The target was an alpha/beta hydrolase family protein from Hyphomicrobiales, possibly a single domain of it. Its site comprised a largely nonpolar strand, two helices and adjoining loops.

Target sequence: MMGGRVASMIADEMLDAGKIAGLLCLGYPFHPPAKPTQLRTKHLAGLRTPTLIVQGTRDEFGTCDEVAGYELSDRIEILWLEDGDHDLKPRKSISGFSAADHLKTTAETVAAWAARLGA

Starting nanobody: QVQLVESGGGVVQPGRSLRLSCAASGSTSSINFEGWYRQAPGKQRELVASIIISTGKTNYADSVKGRFTISRDNSKNTMYLQMNSLKPEDTAVYYCYAVVLDLFSPGILFPRFYWGQGTQVTVSS

Predicted structure:
């Protein structure tokens, strides 16, 4: 939980120092569960580090509907995993997706995103 | 730490084929993705093809689809780019790359890139 927030808060410093080329978050904690108005997103609006967030649409730390209203840097890309929770796990009987389906989509999206960082 | 060495570049006539190789050594079990970039003089580098090591899934730039094929021999830690129907606009230095996703904390990773030295491909008409 705190690791993603900390990483995003120091990412631009690490980018400027040449230590990283981008940031990958598998589940970003936009707010504490059950406290959706307690946003941890102020620094994300100005983030310069190329960032990919892989997020479940039902993630209790920030659902797809909640995040749609956030102010986020254009350097942040989000892959939304249908019906995924904070562990990126869907309910197969409801969504038709398995966890393995989402893992495959994640791997493909991360590979394409990472390849673009090399440009 | 990963080292990458390309080979197989050269000068060919339009319509001919070349096969590039990229041999990886060092901490090769850490590699998540590999691929090829190319850079023509005065132009920005562009992604040509990529492969996900764990699944074998490939991706290609539109300009090379149907003509180029990326593959990997995991037993030799060697990636290949088969380039068919070569055109003058394919002339460039071709670089192989590998990406390792460095874990910072659970769910938080930083991509780390490794690059080969480049191999020249020239398609002269």
């Amino acid at each position: 939980m705190m690791g993603g927030r900390v990483a995003s808060m120091i990412a631009d410093e690490m980018l400027d120092a040449g230590k990283i080329a981008g940031l990958l978050c598998l589940g970003y904690p936009f707010h504490p569960p059950a406290k959706p108005t307690q946003l941890r997103t102020k620094h994300l609006a100005g983030l310069r580090t190329p960032t990919l967030i892989v997020q479940g649409t039902r993630d209790e730390f920030g659902t797809c509907d909640e995040v749609a209203g956030y102010e986020l840097s254009d350097r942040i890309e989000i892959l939304w995993l249908e019906d995924g929770d904070h562990d990126l796990k869907p309910r197969k009987s409801i969504s038709g997706f398995s966890a393995a389906d989402h893992l495959k989509t994640t791997a493909e999206t991360v590979a394409a995103w990472a390849a673009r960082l090399g440009a | 730490q990963v080292q990458l060495v390309e080979s197989g570049g050269g000068v060919v006539q339009p319509g001919r084929s070349l096969r590039l190789s990229c041999a990886a050594s060092g901490s090769t079990s850490s590699i998540n993705f590999e691929g090829w970039y190319r850079q023509a003089p005065g132009k920005q580098r562009e992604l040509v093809a990529s492969i996900i090591i764990s699944t074998g899934k490939t991706n290609y730039a539109d300009s090379v689809k149907g003509r180029f094929t990326i593959s990997r021999d995991n037993s030799k830690n060697t990636m290949y780019l088969q380039m068919n129907s070569l055109k003058p606009e394919d002339t460039a230095v071709y670089y192989c790359y590998a990406v390792v996703l460095d874990l910072f904390s659970p769910g938080i990773l930083f991509p780390r890139f490794y690059w080969g030295q480049g191999t020249q491909v020239t398609v002269s008409s």

All structures and effects described here were model predictions, untested by experiment. Numbering ran sequentially along each chain, not by an antibody scheme. Mutations were made in the template, meaning the best nanobody so far, and their contact partners belonged to the target.

## Mutant 1

Leucine 109 was changed to arginine and phenylalanine 110 to leucine, both in CDR3. Leu109 had paired backbones with target Leu24 and touched Leu26, while Phe110 met Met14, Ile20 and Leu23. Here the mutations sharply lowered predicted binding. No reliable complex emerged, perhaps because a charge and a smaller side chain suited this nonpolar surface poorly.

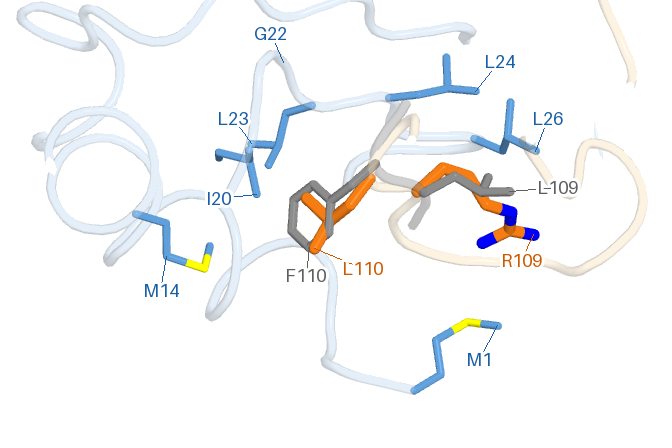
Arg109 and Leu110 near target Met14, Leu23, Leu24 and Leu26, with old side chains gray, new ones orange and target residues blue. In every panel, a dashed line is a polar contact in that particular model; only those that persist from model to model count as bonds in the text.

## Mutant 2

CDR3 tyrosine 97, which grazed target Ala115, went to leucine, and phenylalanine 113, which lay against Leu117 and Gly118, to proline. Predicted binding was judged worse than the template's. Leu97 found no lasting partner and Pro113 met only Ala21, so lost cover of the helix end may have mattered.

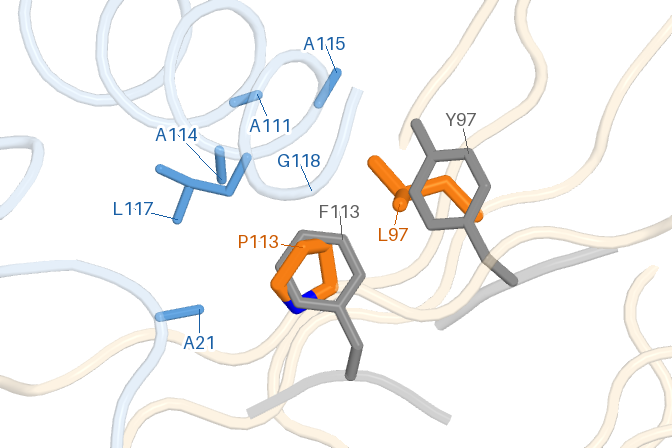
Leu97 and Pro113 near target Ala21, Ala115, Leu117 and Gly118.

## Mutant 3

This CDR3 mutant took valine 99 to threonine and leucine 101 to arginine. The originals had brushed target Ala114 and rested on Val110, respectively. Put simply, it was predicted to stick much less tightly. It could not be placed confidently, possibly because polar groups now faced a hydrophobic helix.

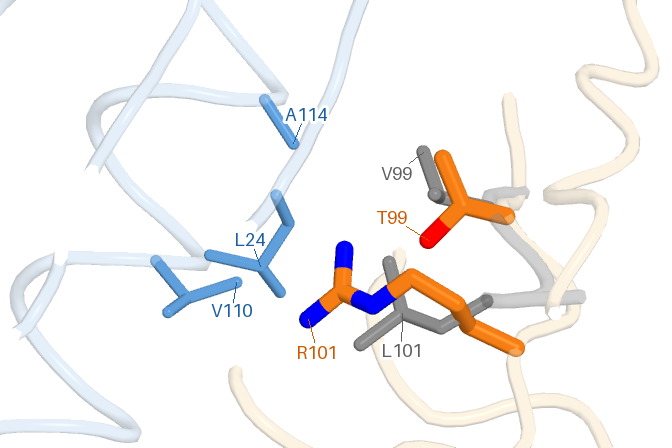
Thr99 and Arg101, overlaid on the template's pose, near target Leu24, Val110 and Ala114.

## Mutant 4

Tyrosine 97, at the edge of target Ala115, was changed to phenylalanine, and leucine 101, on Val110, to valine. Against the template, modelled binding was far weaker. Neither replacement held a contact, and binder Phe104 left target Ala7. Valine may have been too short, although the lost hydroxyl could also have counted.

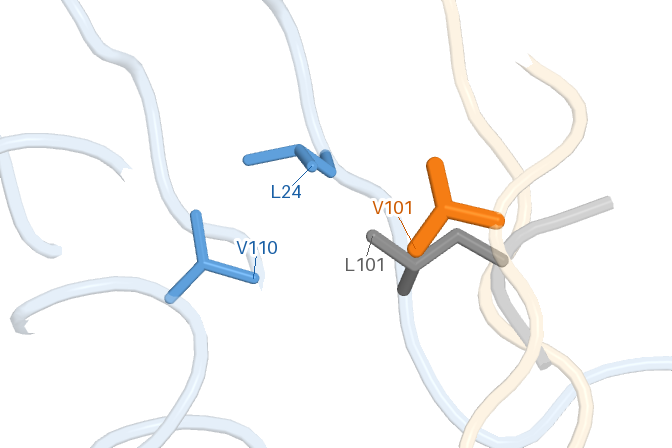
Leucine 101 to valine, near target Leu24 and Val110.

## Mutant 5

CDR2 isoleucine 52 went to valine, tyrosine 97 to leucine and CDR3 phenylalanine 104 to proline. Ile52 had touched target Glu108 and Ala111, Tyr97 had skimmed Ala115, and Phe104 had covered Ala7. Placed in the template, these shifted predicted binding unfavorably. Val52 kept only Ala111 and the others held nothing, suggesting that smaller side chains gave up useful packing.

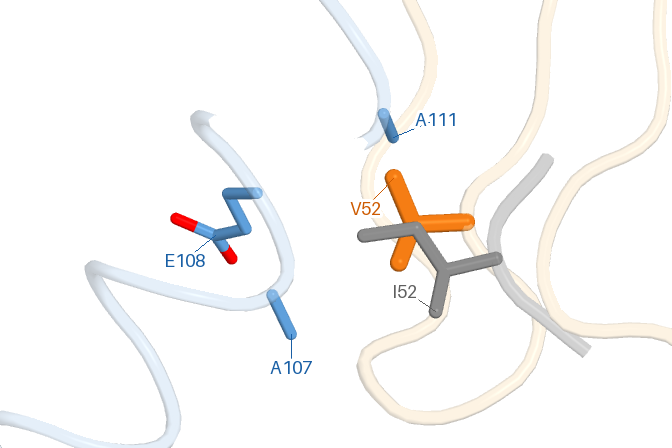
Isoleucine 52 to valine, near target Ala107, Glu108 and Ala111.

## Mutant 6

Leucine 109, on target Leu24 and Leu26, was changed to phenylalanine, and CDR3 arginine 112, which lacked a stable partner, to tyrosine. Here the mutations raised predicted binding, and this mutant became the template. Phe109 preserved the contacts and backbone bond, Tyr112 reached target Lys19, and binder Phe104 added Val6 and Ile10. Both broader packing and removal of a positive charge near lysine could have helped.

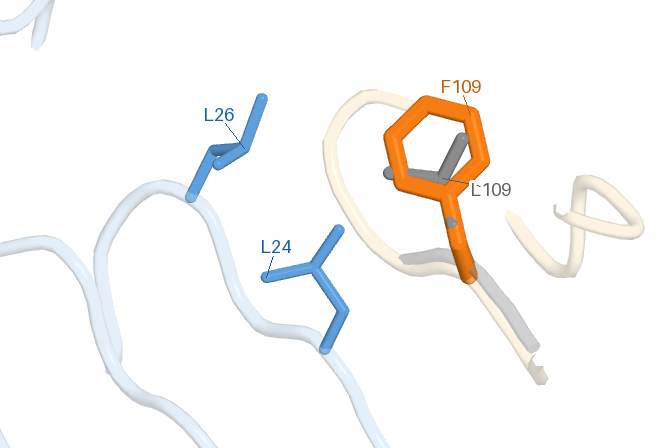
Leucine 109 to phenylalanine, near target Leu24 and Leu26.

## Mutant 7

Phenylalanine 104, spanning target Gly3, Val6, Ala7 and Ile10, went to histidine, and phenylalanine 109, on Leu24 and Leu26, back to leucine. Modelled binding was judged far worse than the template's. Leu109 retained those partners, but His104 merely grazed target Leu103. The polar ring's departure from the helix seemed the likelier cause.

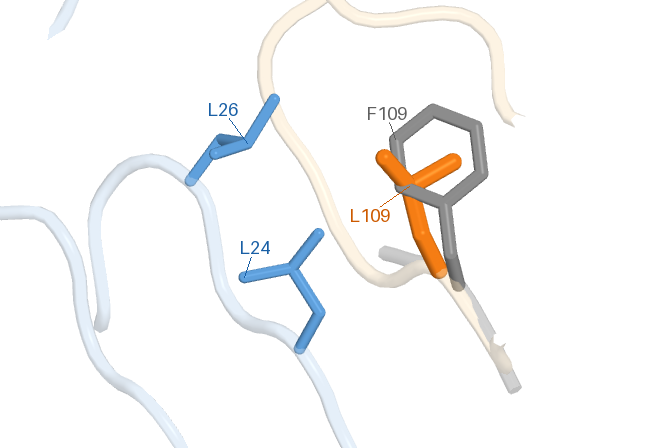
Phenylalanine 109 to leucine, near target Leu24 and Leu26.

## Mutant 8

CDR1 phenylalanine 33 was changed to tyrosine, glutamate 34 to methionine, and CDR3 isoleucine 108 to valine. Phe33 had touched target Val110, Ala111 and Ala114, Glu34 nothing consistently, and Ile108 Gly4 and Cys25. This binder was predicted to stick more tightly and became the template. Tyr33 moved to Ala115, Val108 kept Gly4, and Met34 remained unengaged. Binder Lys57 gained a salt bridge to target Glu108, and Tyr97 took over from Tyr37 in bonding to the Ala115 backbone. No single mutation could be credited.

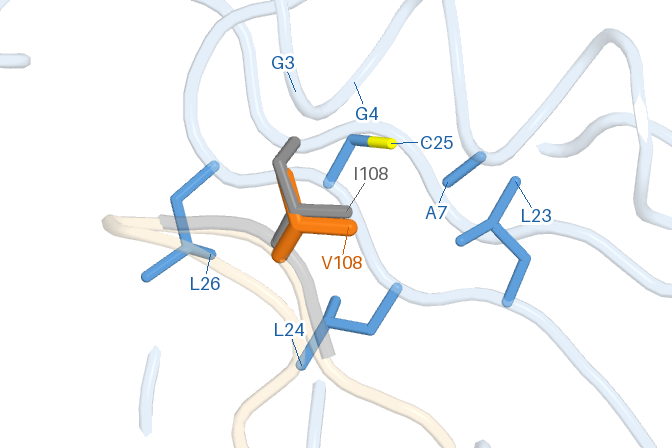
Isoleucine 108 to valine, near target Gly4, Ala7 and Cys25.

## Mutant 9

Isoleucine 52, on target Glu108 and Ala111, went to threonine, and phenylalanine 113, on Ala21, Leu117 and Gly118, to leucine. Against the template, predicted binding was about equivalent, and neither mutation was kept. Thr52 only skimmed Ala111, while Leu113 held Ala21 and Leu117, apparently preserving enough hydrophobic cover.

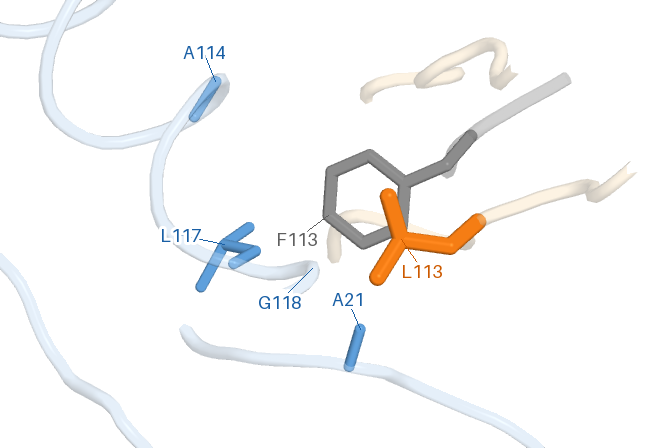
Phenylalanine 113 to leucine, near target Ala21, Leu117 and Gly118.

## Mutant 10

Phenylalanine 109, backbone-bonded to target Leu24, was changed to proline, and CDR3 proline 111, against Gly22 and Trp113, to methionine. In the template, these shifted predicted binding very unfavorably. No dependable pose was found. Proline, lacking an amide hydrogen, probably disrupted strand pairing, and methionine may have been too bulky.

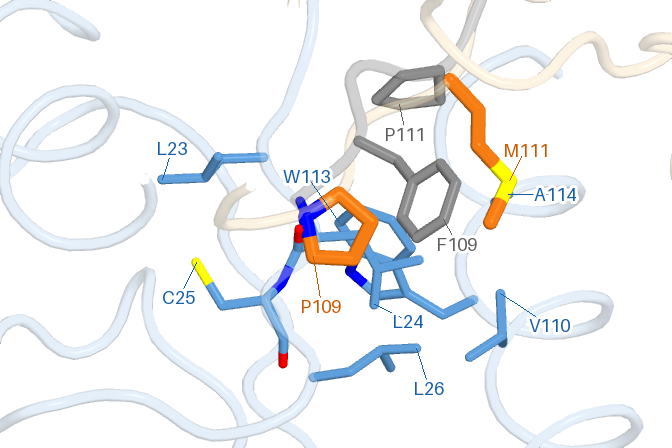
Pro109 and Met111, overlaid on the template's pose, near target Leu24, Leu26 and Trp113.

## Mutant 11

Leucine 101, lightly touching target Leu24, Val110 and Ala114, went to methionine, and valine 108, on Gly4, to glycine. Here predicted binding fell steeply. The complex was too uncertain to interpret, though glycine may have loosened the CDR3 segment that paired with the strand.

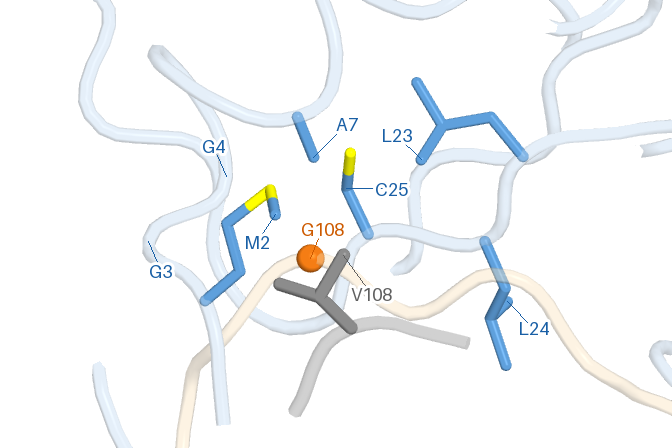
Valine 108 to glycine, near target Gly4, Leu24 and Cys25.

## Mutant 12

CDR1 asparagine 32 was changed to arginine, tyrosine 97 to asparagine and phenylalanine 104 to leucine. Asn32 had brushed target Ala111, Tyr97 had bonded to the Ala115 and Ala119 backbones, and Phe104 had covered Ala7. Predicted binding was judged much worse than the template's. Arg32 and Asn97 held no contact, and Leu104 just reached Met2 and Ala7. Losing two aromatic rings plausibly loosened the grip on both helices.

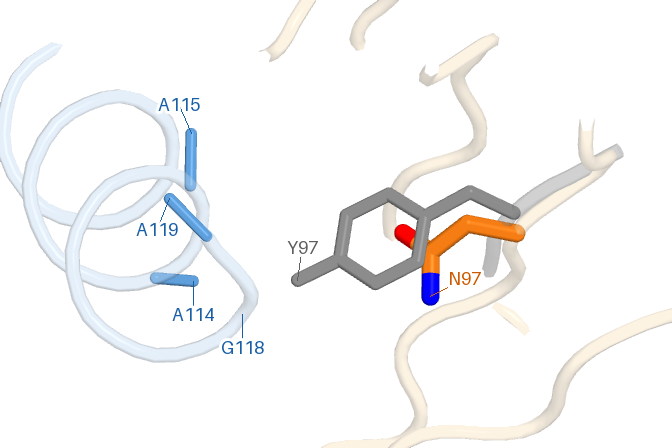
Tyrosine 97 to asparagine, near target Ala115, Gly118 and Ala119.

## Mutant 13

Tyrosine 97, bonded to and resting on target Ala115 and Ala119, went to arginine, and tyrosine 112, bonded to the Lys19 backbone, to tryptophan. The mutant was expected to stick less tightly. Arg97 bonded to the Ala115 and Leu117 backbones without packing, while Trp112 spread from Gly18 to Ala21 without the hydrogen bond. Neither exchange evidently made up for the losses.

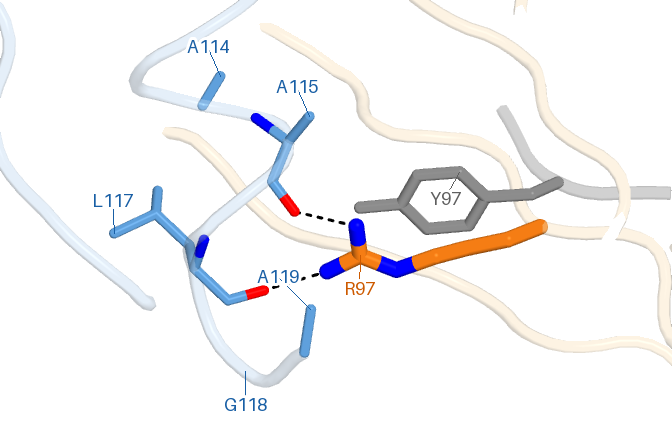
Tyrosine 97 to arginine, near target Ala115, Leu117 and Ala119.

## Mutant 14

Tyrosine 33, on target Ala115, was changed to isoleucine, and isoleucine 52, on Glu108 and Ala111, to leucine. Against the template, modelled binding was roughly equivalent, and the template stayed. Both replacements touched Ala111, and Leu52 also met Ala107. New backbone bonds from binder Tyr37 may have offset the loss of the Lys57 salt bridge.

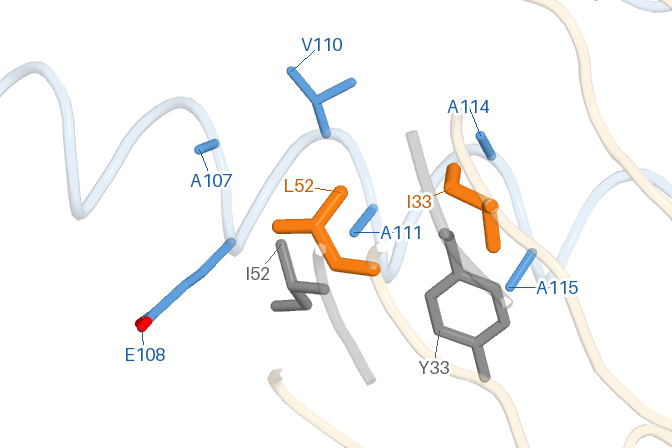
Ile33 and Leu52 near target Ala107, Glu108, Ala111 and Ala115.

## Mutant 15

Proline 111, against target Gly22 and Trp113, went to alanine, and phenylalanine 113, on Ala21, Leu117 and Gly118, to leucine. These shifted predicted binding favorably and were carried forward. Binder Ala111 kept proline's partners and added backbone bonds to target Ala21 and Gly22, while Leu113 held Ala21 and Leu117. Since Leu113 had appeared in the neutral mutant 9, extended strand pairing was the likelier explanation, though it was not isolated.

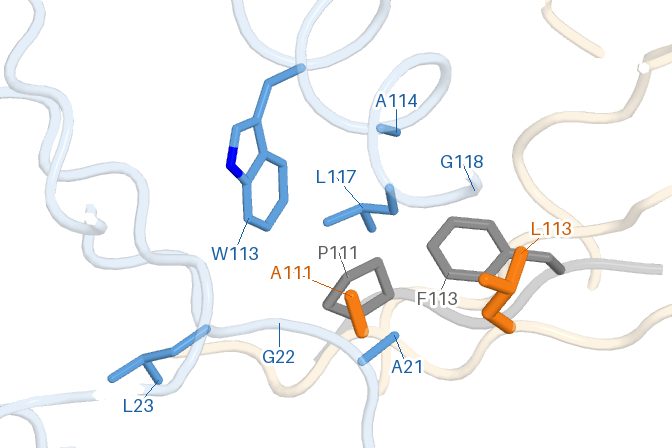
Binder Ala111 and Leu113 near target Ala21, Gly22, Trp113 and Leu117.

## Mutant 16

Tyrosine 97, now only skimming target Ala115, was changed to histidine, and CDR3 serine 105, grazing Gly3 and Gly4, to proline. Here predicted binding dropped sharply. His97 met Gly118, Pro105 brushed Gly3, and binder Tyr33 slid from target Ala111 and Ala114 to Ala115. These modest changes did not explain so large a loss, though proline may have strained the loop.

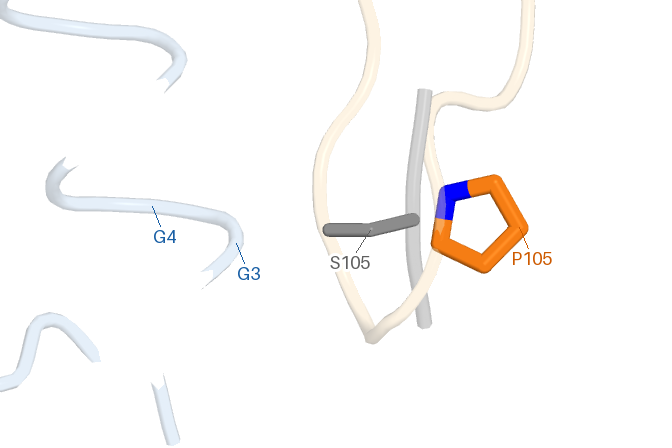
Serine 105 to proline, near target Gly3 and Gly4.

## Mutant 17

Isoleucine 52, on target Ala111, went to leucine, and leucine 113, on Ala21 and Leu117, to glutamine. Computed binding was judged far worse than the template's. Leu52 lost contact and Gln113 kept only Ala21. Leu52 had been tolerated in mutant 14, so a polar amide beside Leu117 was the stronger suspect.

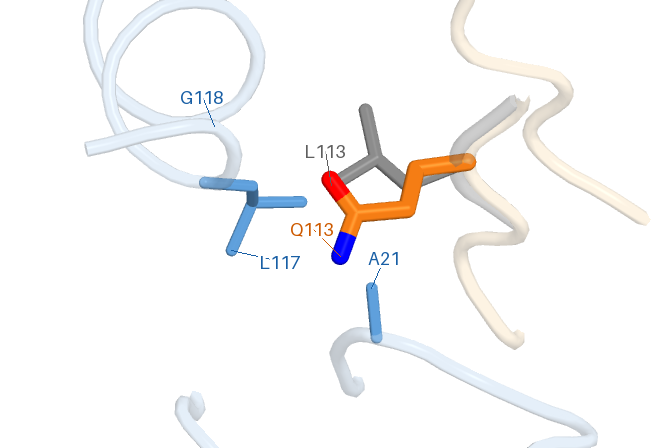
Leucine 113 to glutamine, near target Ala21, Leu117 and Gly118.

## What the predictions favored

Mutant 15 was the best design, with a confidently modelled interface and far better predicted binding than the start. It carried Tyr33, Met34, Val108, Phe109, Ala111, Tyr112 and Leu113.

Final nanobody: QVQLVESGGGVVQPGRSLRLSCAASGSTSSINYMGWYRQAPGKQRELVASIIISTGKTNYADSVKGRFTISRDNSKNTMYLQMNSLKPEDTAVYYCYAVVLDLFSPGVFFAYLYWGQGTQVTVSS

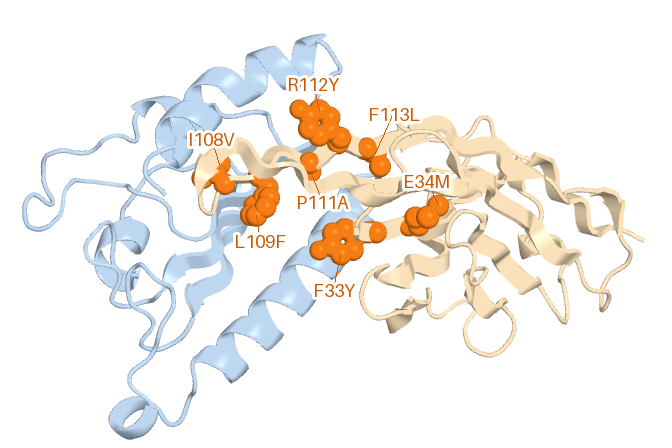
The final complex, with the target pale blue, the binder pale orange and side chains that differed from the start as orange spheres.

The predictions favored a CDR3 that paired with the target strand through the backbones of binder residues 107, 109 and 111. Around it, they favored nonpolar side chains: Phe104 on the helix bearing target Ala7, Val108 on Gly4, Phe109 on Leu24, Phe110 between that helix and Leu23, a small alanine at 111, and leucine or phenylalanine at 113 against Leu117. Binder Tyr112 suited target Lys19 and Ile20. Along the other helix, binder positions 33 and 52 accepted some variation, Lys57 paired with target Glu108, and framework Tyr37 and Arg45 bonded to the backbone at the target's C-terminal end.

Every mutant that replaced binder Tyr97, Leu101 or Phe104 fared worse, although none changed these alone. With the same caveat, the predictions argued against charged or polar side chains on the hydrophobic patches, glycine at binder position 108, and proline at 104, 105, 109 or 113.